Mutating an antibody Fv against ribosomal silencing factor RsfS

The starting design is an antibody Fv that sits against the strands, loops and a helical stretch of RsfS, a ribosomal silencing factor from Pasteurellaceae. All structures and binding outcomes here are computed, and none is measured.

Target: MRERNVEQNLVEFLTKTLDDLKAQDILAIDVKGKSSITDTMILATGTSSRHVASTAERLITEAKQAGFEVFGDEGKAVADWIVVDFGQAIVHLLQSDSREMYQLEKLWA

Starting design: VH: EVTLKESGPALVKPTQTLTLTCTFSGFSLASRRVMVGWIRQPPGKALEWLANIVLDDFKGYNPSLKNRLTISKDTSKNQVVLTMTNMDPVDTATYYCARVDARELLVWGQGTMVTVSS VL: DIQMTQSPSSLSASVGDRVTITCLASEDINNKLAWYQQKPGKAPKLLIYAADNLGSGVPSRFSGSGSGTDYTLTISSLQPEDFATYYCQQYDDLPWTFGGGTKVEIK

Computed backbone of the complex, before any changes:
Amino acid sequence: MRERNVEQNLVEFLTKTLDDLKAQDILAIDVKGKSSITDTMILATGTSSRHVASTAERLITEAKQAGFEVFGDEGKAVADWIVVDFGQAIVHLLQSDSREMYQLEKLWA
Amino acid sequence: EVTLKESGPALVKPTQTLTLTCTFSGFSLASRRVMVGWIRQPPGKALEWLANIVLDDFKGYNPSLKNRLTISKDTSKNQVVLTMTNMDPVDTATYYCARVDARELLVWGQGTMVTVSS
Amino acid sequence: DIQMTQSPSSLSASVGDRVTITCLASEDINNKLAWYQQKPGKAPKLLIYAADNLGSGVPSRFSGSGSGTDYTLTISSLQPEDFATYYCQQYDDLPWTFGGGTKVEIK
Repeated sequence: MRERNVEQNLVEFLTKTLDDLKAQDILAIDVKGKSSITDTMILATGTSSRHVASTAERLITEAKQAGFEVFGDEGKAVADWIVVDFGQAIVHLLQSDSREMYQLEKLWA
Repeated sequence: EVTLKESGPALVKPTQTLTLTCTFSGFSLASRRVMVGWIRQPPGKALEWLANIVLDDFKGYNPSLKNRLTISKDTSKNQVVLTMTNMDPVDTATYYCARVDARELLVWGQGTMVTVSS
Repeated sequence: DIQMTQSPSSLSASVGDRVTITCLASEDINNKLAWYQQKPGKAPKLLIYAADNLGSGVPSRFSGSGSGTDYTLTISSLQPEDFATYYCQQYDDLPWTFGGGTKVEIK
């Protein structure tokens, strides 16, 4: 009960924050039993490399201010695909072309 | 500047399991935002996508070969490994690993020829 | 699976000729189409992505066009180094699928 509530609070916070930052096509995928790395994958699309980078920076800052731990991030230099690890959830933030090319959501099917 | 090199046996007997290794230079496979794929080309025939991997547990396979393929990362050796069971002479092909990149699509290794014969 | 039908399977042309290769997808692939060049004994090399965008370092004599299901690779003035086999690939949906190839031979 309590651990599920913490995960739901994290996923709800991340999804809302991404939406507030104007990320598009936000999709949360329950990967319990499919991944040994995390419980939820969150995919989101930015409209440019600058938007992807600024969204990731703001997401990290706001998550820390809200008391969530950030375990790491990767990909900010190019910003075509940024990964942010929150432990129980991992956020994949991609430019539109990268989102369409990698089709990460199909790797969970 | 990432480079890839395939390695594995040149000859495999029918029914045996093929194991191919793609070795990376220029970065660590500990990165979570690297996608690697395998593609094969039978002599004189079209290219055929086999599998992709992102992160250790997230993998996509060609449905026609799904029961025969396993793809994995070995981060300690900086390698991606493809295993294909129950090899048959029709599986004779050049096998390529490739880094998948949204701007360059497939960045290919040099390929390794695998012959399946008695 | 999305089938890619490529034509012609081979052609012969002279240096300086305009060469056109076509690729037909079994369903709309939303311009998610690439063209590769493959020379004997070598891995394929990207020429065109997203139907009409030139790959890095690719000569401007190569161009791509089309939409929906019908796509075309054009070589405006064939050069001796363009002797190769050409493949289209869709990346709109998994499994990724390739055309059967077009072998370009110099007369």

Binder residues carry H: for the heavy chain or L: for the light chain, and unprefixed residues are the target's. Numbering runs sequentially along each chain.

CDR-H1 meets an acidic patch at Glu74 and Asp80, while CDR-H2 covers a largely hydrophobic surface around Met41, Leu107 and Trp108. CDR-H3 and the light chain gather around the helical Met101 and Tyr102. Each trial is compared with the reference, the best design so far, which is initially the starting design.

Problem 1. H:Arg33 forms a salt bridge with Asp80 and rests against Glu74, Gly75 and Trp81. What does H:Arg33Thr do?

Solution. Computed binding goes down sharply, and no reliable pose emerges. A short, neutral threonine probably cannot replace arginine's reach and charge in this setting.

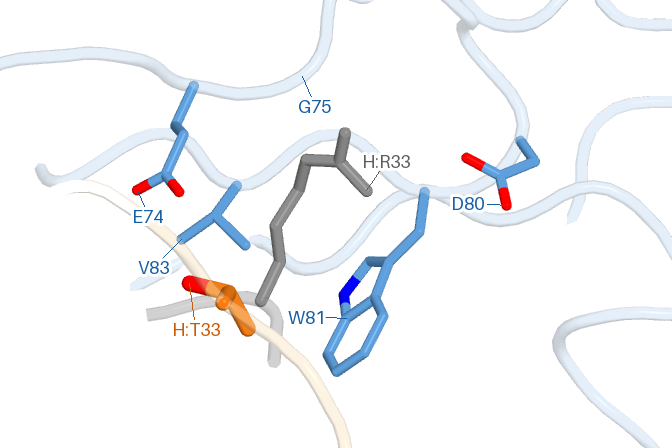
H:Arg33Thr is overlaid on the reference pose, with the old side chain gray, the new one orange, and target residues including Asp80 and Trp81 blue. These views use one predicted model apiece and draw its polar contacts as dashes; some don't hold up in repeat predictions, and the text doesn't count them.

Problem 2. H:Arg103 only grazes Val78 and Asp80. What follows from H:Arg103Lys?

Solution. Computed binding stays about level, and the reference stands. Lysine makes no lasting contact, while H:Asp57 gains a hydrogen bond to Ser35. Exchanging positive side chains at this fringe position seems to matter little.

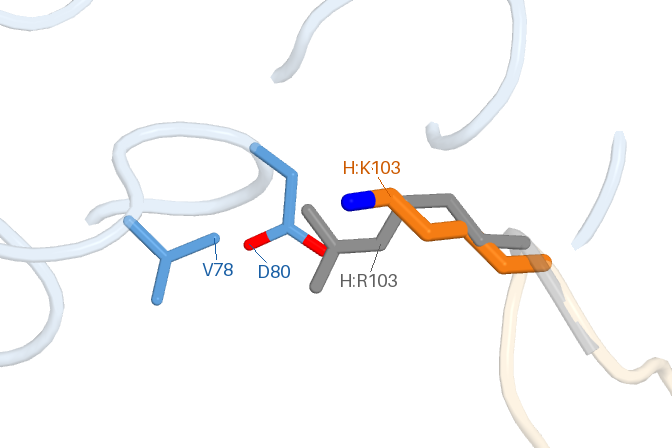
H:Arg103Lys is shown with Val78 and Asp80.

Problem 3. H:Arg33 pairs with Asp80, and H:Lys59 brushes Leu107. How do H:Arg33Leu and H:Lys59Phe fare together?

Solution. Computed binding falls steeply, and the binder cannot be placed with confidence. The missing salt bridge is a likely cause, as in trial 1, though the mutations are not separated here.

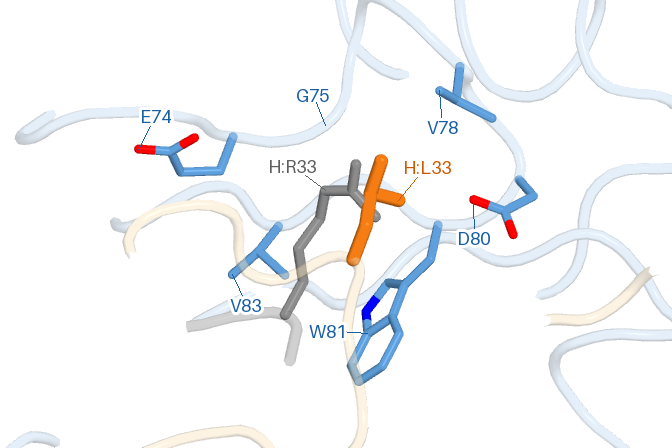
H:Arg33Leu appears with Glu74, Asp80 and Trp81.

Problem 4. H:Asp57 lies against Ser35 and hydrogen-bonds to Ser36, while H:Arg33 holds Asp80. What happens with H:Arg33Thr plus H:Asp57Pro?

Solution. Computed binding goes up, and both mutations enter the reference. H:Pro57 packs against Val31 and Trp108, and H:Thr33 against Trp81 and Val83. Glu74 gains a salt bridge with H:Arg32 but loses its hydrogen bond to H:Ser31. Since threonine alone is harmful, proline accounts for the rescue, probably by engaging hydrophobic surface that suits aspartate poorly.

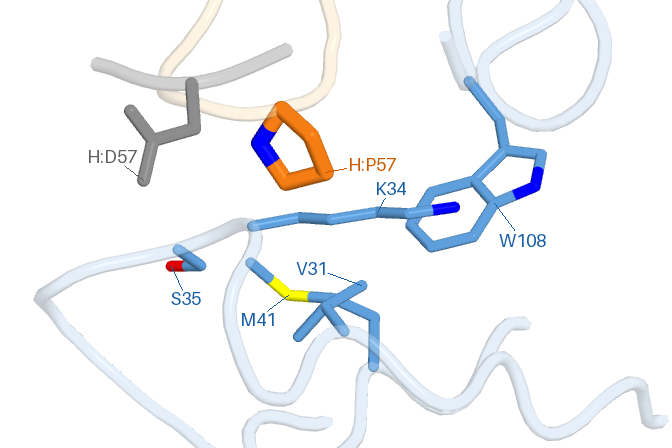
H:Asp57Pro is shown in the variant's pose with Val31, Ser35 and Trp108.

Problem 5. H:Lys59 scarcely reaches Leu107, and H:Arg103 skims Val78. What comes of H:Lys59Gly with H:Arg103Gly?

Solution. A large drop in computed binding follows, with no dependable pose. Such faint contacts do not explain it, but glycines may make the binding loops too flexible.

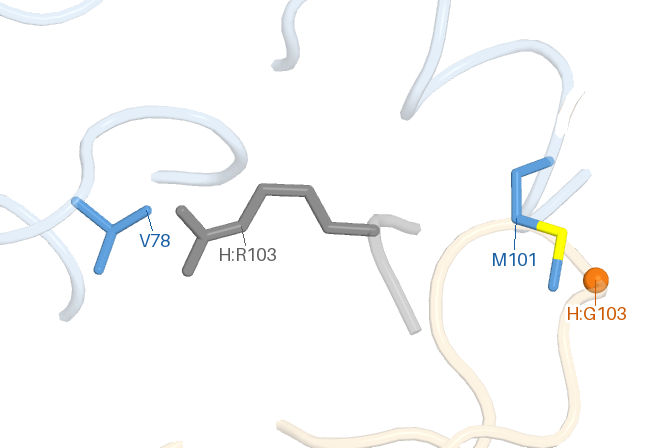
H:Arg103Gly is overlaid on the reference pose near Val78 and Met101.

Problem 6. H:Phe58 nestles among Ile29, Met41, Leu43, His92, Leu104 and Trp108, and L:Asp93 forms a salt bridge with Lys106. What do H:Phe58Met and L:Asp93Gln do?

Solution. They send computed binding far down and leave the pose uncertain. The loss of a rigid ring in the hydrophobic pocket, of the charge pair, or of both could be responsible.

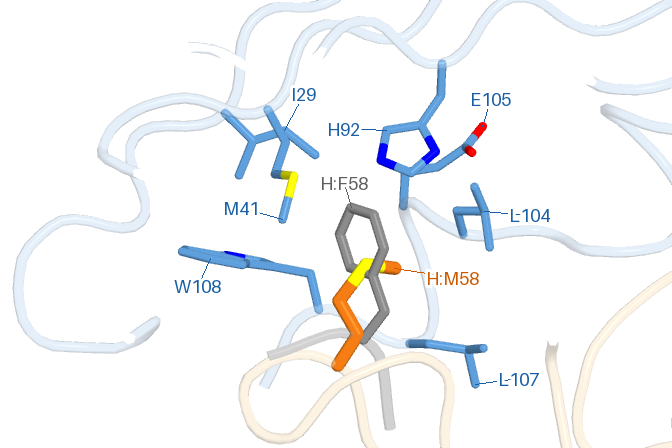
H:Phe58Met is overlaid on the reference pose among Ile29, Met41 and Trp108.

Problem 7. H:Thr33 touches Trp81 and Val83, and H:Lys59 still brushes Leu107. What is the effect of H:Thr33Arg with H:Lys59Phe?

Solution. Computed binding rises, and this becomes the reference. Arginine recovers the Asp80 salt bridge and hydrogen-bonds to the Trp81 backbone, while H:Ser31 regains Glu74. H:Phe59 hardly contacts Leu107. The contacts point to arginine suiting the acidic patch, but neither mutation's share is isolated.

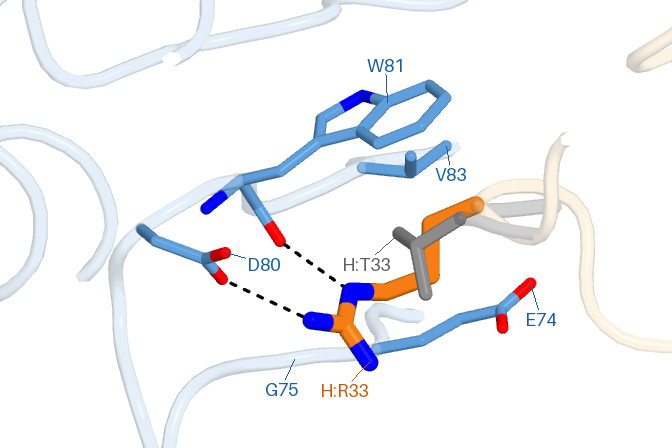
H:Thr33Arg is drawn with Glu74, Asp80 and Trp81.

Problem 8. L:Tyr91 leans on Met101. How does L:Tyr91Arg fare?

Solution. Computed binding goes down a long way. Arginine still touches Met101 and adds a backbone hydrogen bond with Gln103, but H:Leu105 loses Met101 amid other shifts. A charge is probably costly where an aromatic ring covered methionine.

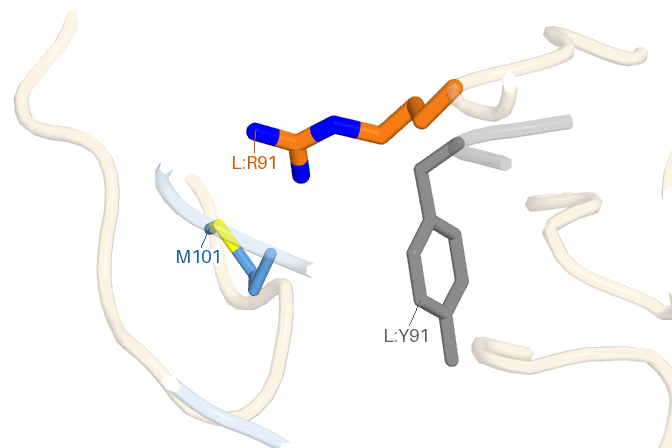
L:Tyr91Arg is shown beside Met101.

Problem 9. H:Ser31 hydrogen-bonds to Glu74, and L:Tyr91 covers Met101. What results from H:Ser31His plus L:Tyr91Lys?

Solution. The pair lowers computed binding greatly. Histidine finds no stable partner, lysine only grazes Gln103, and H:Arg32 loses its backbone hydrogen bond with Glu74 and a salt bridge with Asp85. Either mutation may contribute, though trial 8 also suggests that positive charge is a poor substitute for L:Tyr91.

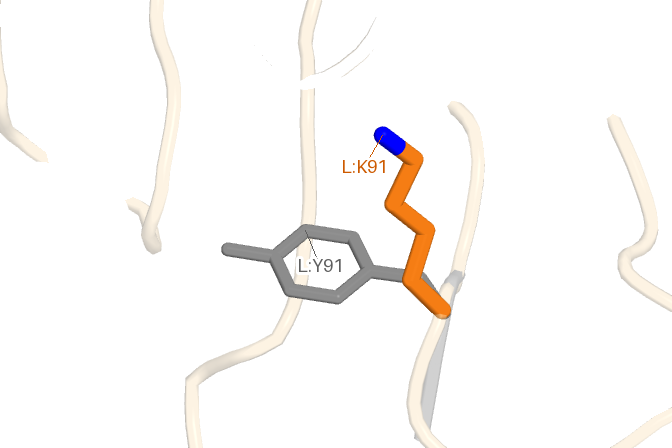
L:Tyr91Lys is shown in the variant's pose, with no target residue near enough to draw.

Problem 10. H:Val100 rests on Tyr102, and H:Asp101 lies near the like-charged Asp80. What do H:Val100Leu and H:Asp101Asn bring?

Solution. Computed binding goes down. Leucine keeps Tyr102 and asparagine skims Met101 and Tyr102, but H:Ala102 loses packing against Ser98 and Tyr102, and L:Trp96 loses Met101. A disturbed fit along the helix may outweigh any relief of charge repulsion.

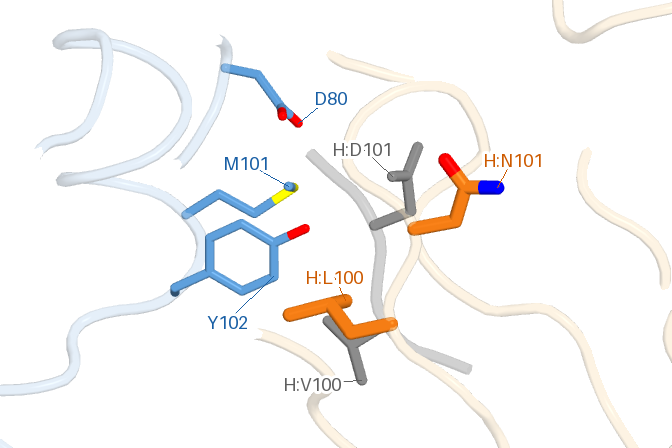
H:Val100Leu and H:Asp101Asn appear with Asp80, Met101 and Tyr102.

Problem 11. L:Leu94 sits against Leu107. What does L:Leu94Val change?

Solution. It lowers computed binding. Valine touches Lys106 instead, and is presumably too short to keep the hydrophobic contact with Leu107.

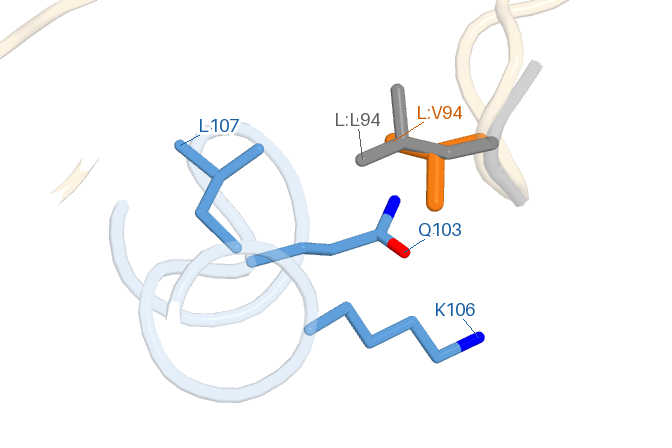
L:Leu94Val is drawn with Gln103, Lys106 and Leu107.

Problem 12. L:Trp96 presses on Met101. What happens with L:Trp96Phe?

Solution. Computed binding declines. Phenylalanine only brushes Met101 and Gln103, suggesting that the larger tryptophan ring is needed to span the gap.

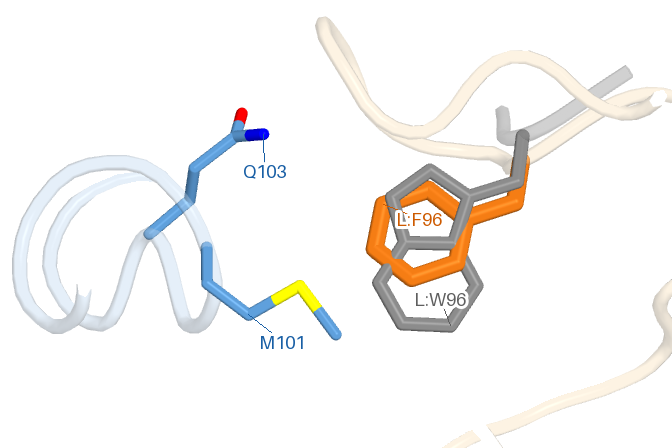
L:Trp96Phe is shown with Met101 and Gln103.

Problem 13. H:Pro57 contacts Val31, Lys34, Ser35 and Trp108. How does H:Pro57Val compare?

Solution. Computed binding goes up, and valine joins the reference. It touches the same residues, so its own contacts do not explain the gain. Nearby, H:Asp56 gains a hydrogen bond to Ser35 and H:Val54 reaches Leu104, although H:Phe58 loses Leu43. Valine may preserve the nonpolar packing while freeing the loop from proline's backbone constraint.

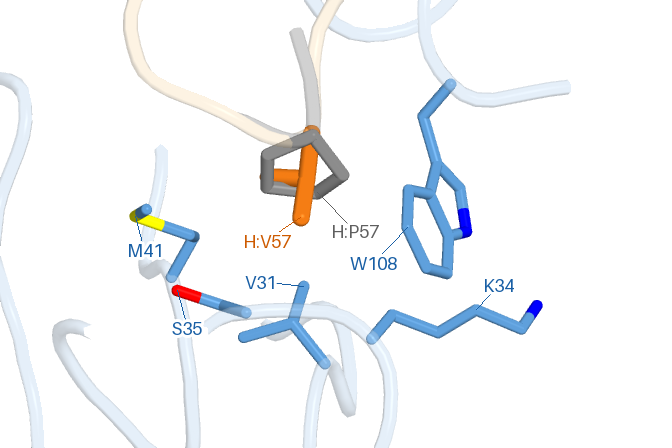
H:Pro57Val appears with Val31, Lys34, Ser35 and Trp108.

Problem 14. H:Arg33 lies along Glu74, Gly75 and Trp81, bonding to Asp80 and the Trp81 backbone. What follows from H:Arg33Pro?

Solution. Computed binding drops heavily. Proline touches only Trp81 and Val83, while H:Ser31 loses Glu74 and H:Arg32 loses Asp85. Threonine makes the same contacts as proline in trial 4, so besides removing the charge, proline may distort CDR-H1.

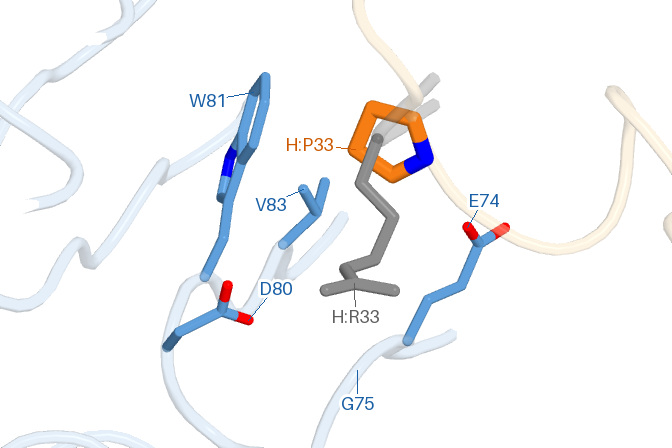
H:Arg33Pro is drawn with Asp80, Trp81 and Val83.

Problem 15. H:Leu55 meets Ile37 and Met41, and H:Phe58 sits among Ile29, Met41, Leu104, Leu107 and Trp108. What do H:Leu55Tyr and H:Phe58Tyr do?

Solution. Together they bring computed binding far down. Both tyrosines reach His92, but H:Tyr55 loses Met41, and H:Tyr58 loses Ile29, Leu104 and Trp108. The added bulk and hydroxyl groups probably fit this nonpolar surface poorly, though neither mutation is tested alone.

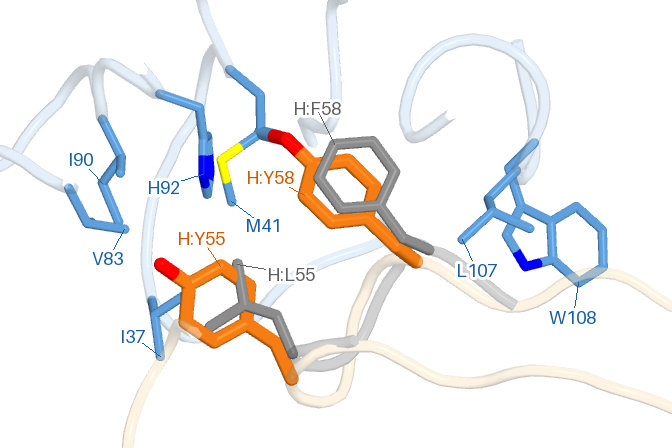
H:Leu55Tyr and H:Phe58Tyr appear with Ile37, Met41, His92 and Trp108.

Problem 16. L:Tyr91 covers Met101, while L:Leu94 touches Lys106 and Leu107 and makes a backbone hydrogen bond with Lys106. What comes of L:Tyr91Leu plus L:Leu94Gly?

Solution. Computed binding falls sharply, and no trustworthy pose is found. Both mutations shrink side chains facing the helical stretch, which may weaken the light chain's packing.

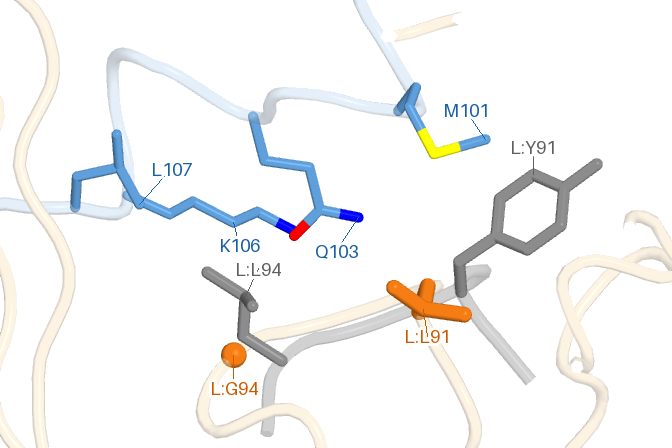
L:Tyr91Leu and L:Leu94Gly are shown with Met101, Lys106 and Leu107.

The best design comes from trial 13. It differs from the start by H:Asp57Val and H:Lys59Phe, and its computed binding is far higher.

Final design: VH: EVTLKESGPALVKPTQTLTLTCTFSGFSLASRRVMVGWIRQPPGKALEWLANIVLDVFFGYNPSLKNRLTISKDTSKNQVVLTMTNMDPVDTATYYCARVDARELLVWGQGTMVTVSS VL: DIQMTQSPSSLSASVGDRVTITCLASEDINNKLAWYQQKPGKAPKLLIYAADNLGSGVPSRFSGSGSGTDYTLTISSLQPEDFATYYCQQYDDLPWTFGGGTKVEIK

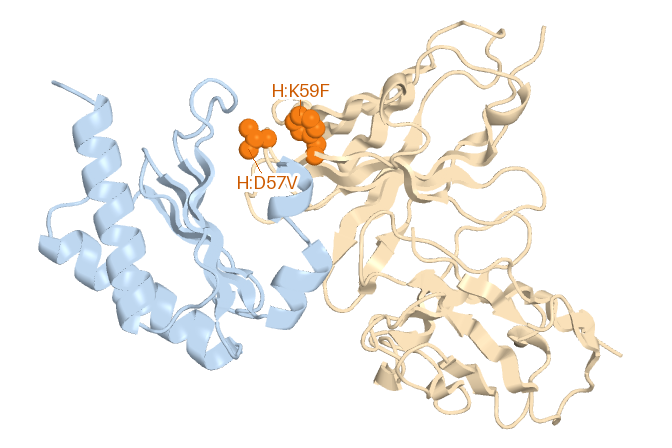
The final complex has the target in pale blue, the binder in pale orange, and side chains that differ from the start as orange spheres.

For this target, the predictions favor nonpolar CDR-H2 side chains on the hydrophobic surface: compact H:Val57 against Val31 and Trp108, H:Leu55 against Ile37, and aromatic H:Phe58 in the pocket around Met41. H:Phe59 bonds to Leu107 backbone to backbone, so the value of its ring is unsettled. At the acidic patch they favor long, positive H:Arg33, supported by H:Ser31 and H:Arg32. Along the helical stretch they favor aromatic L:Tyr91 and L:Trp96 on Met101, with L:Leu94 reaching Leu107 and acidic L:Asp93 retained opposite Lys106.

The predictions argue against removing the charge of H:Arg33, putting a positive residue in place of L:Tyr91, or shrinking L:Leu94 or L:Trp96. On the evidence of paired mutations only, they also disfavor new glycines in the binding loops and tyrosines on the hydrophobic surface under CDR-H2.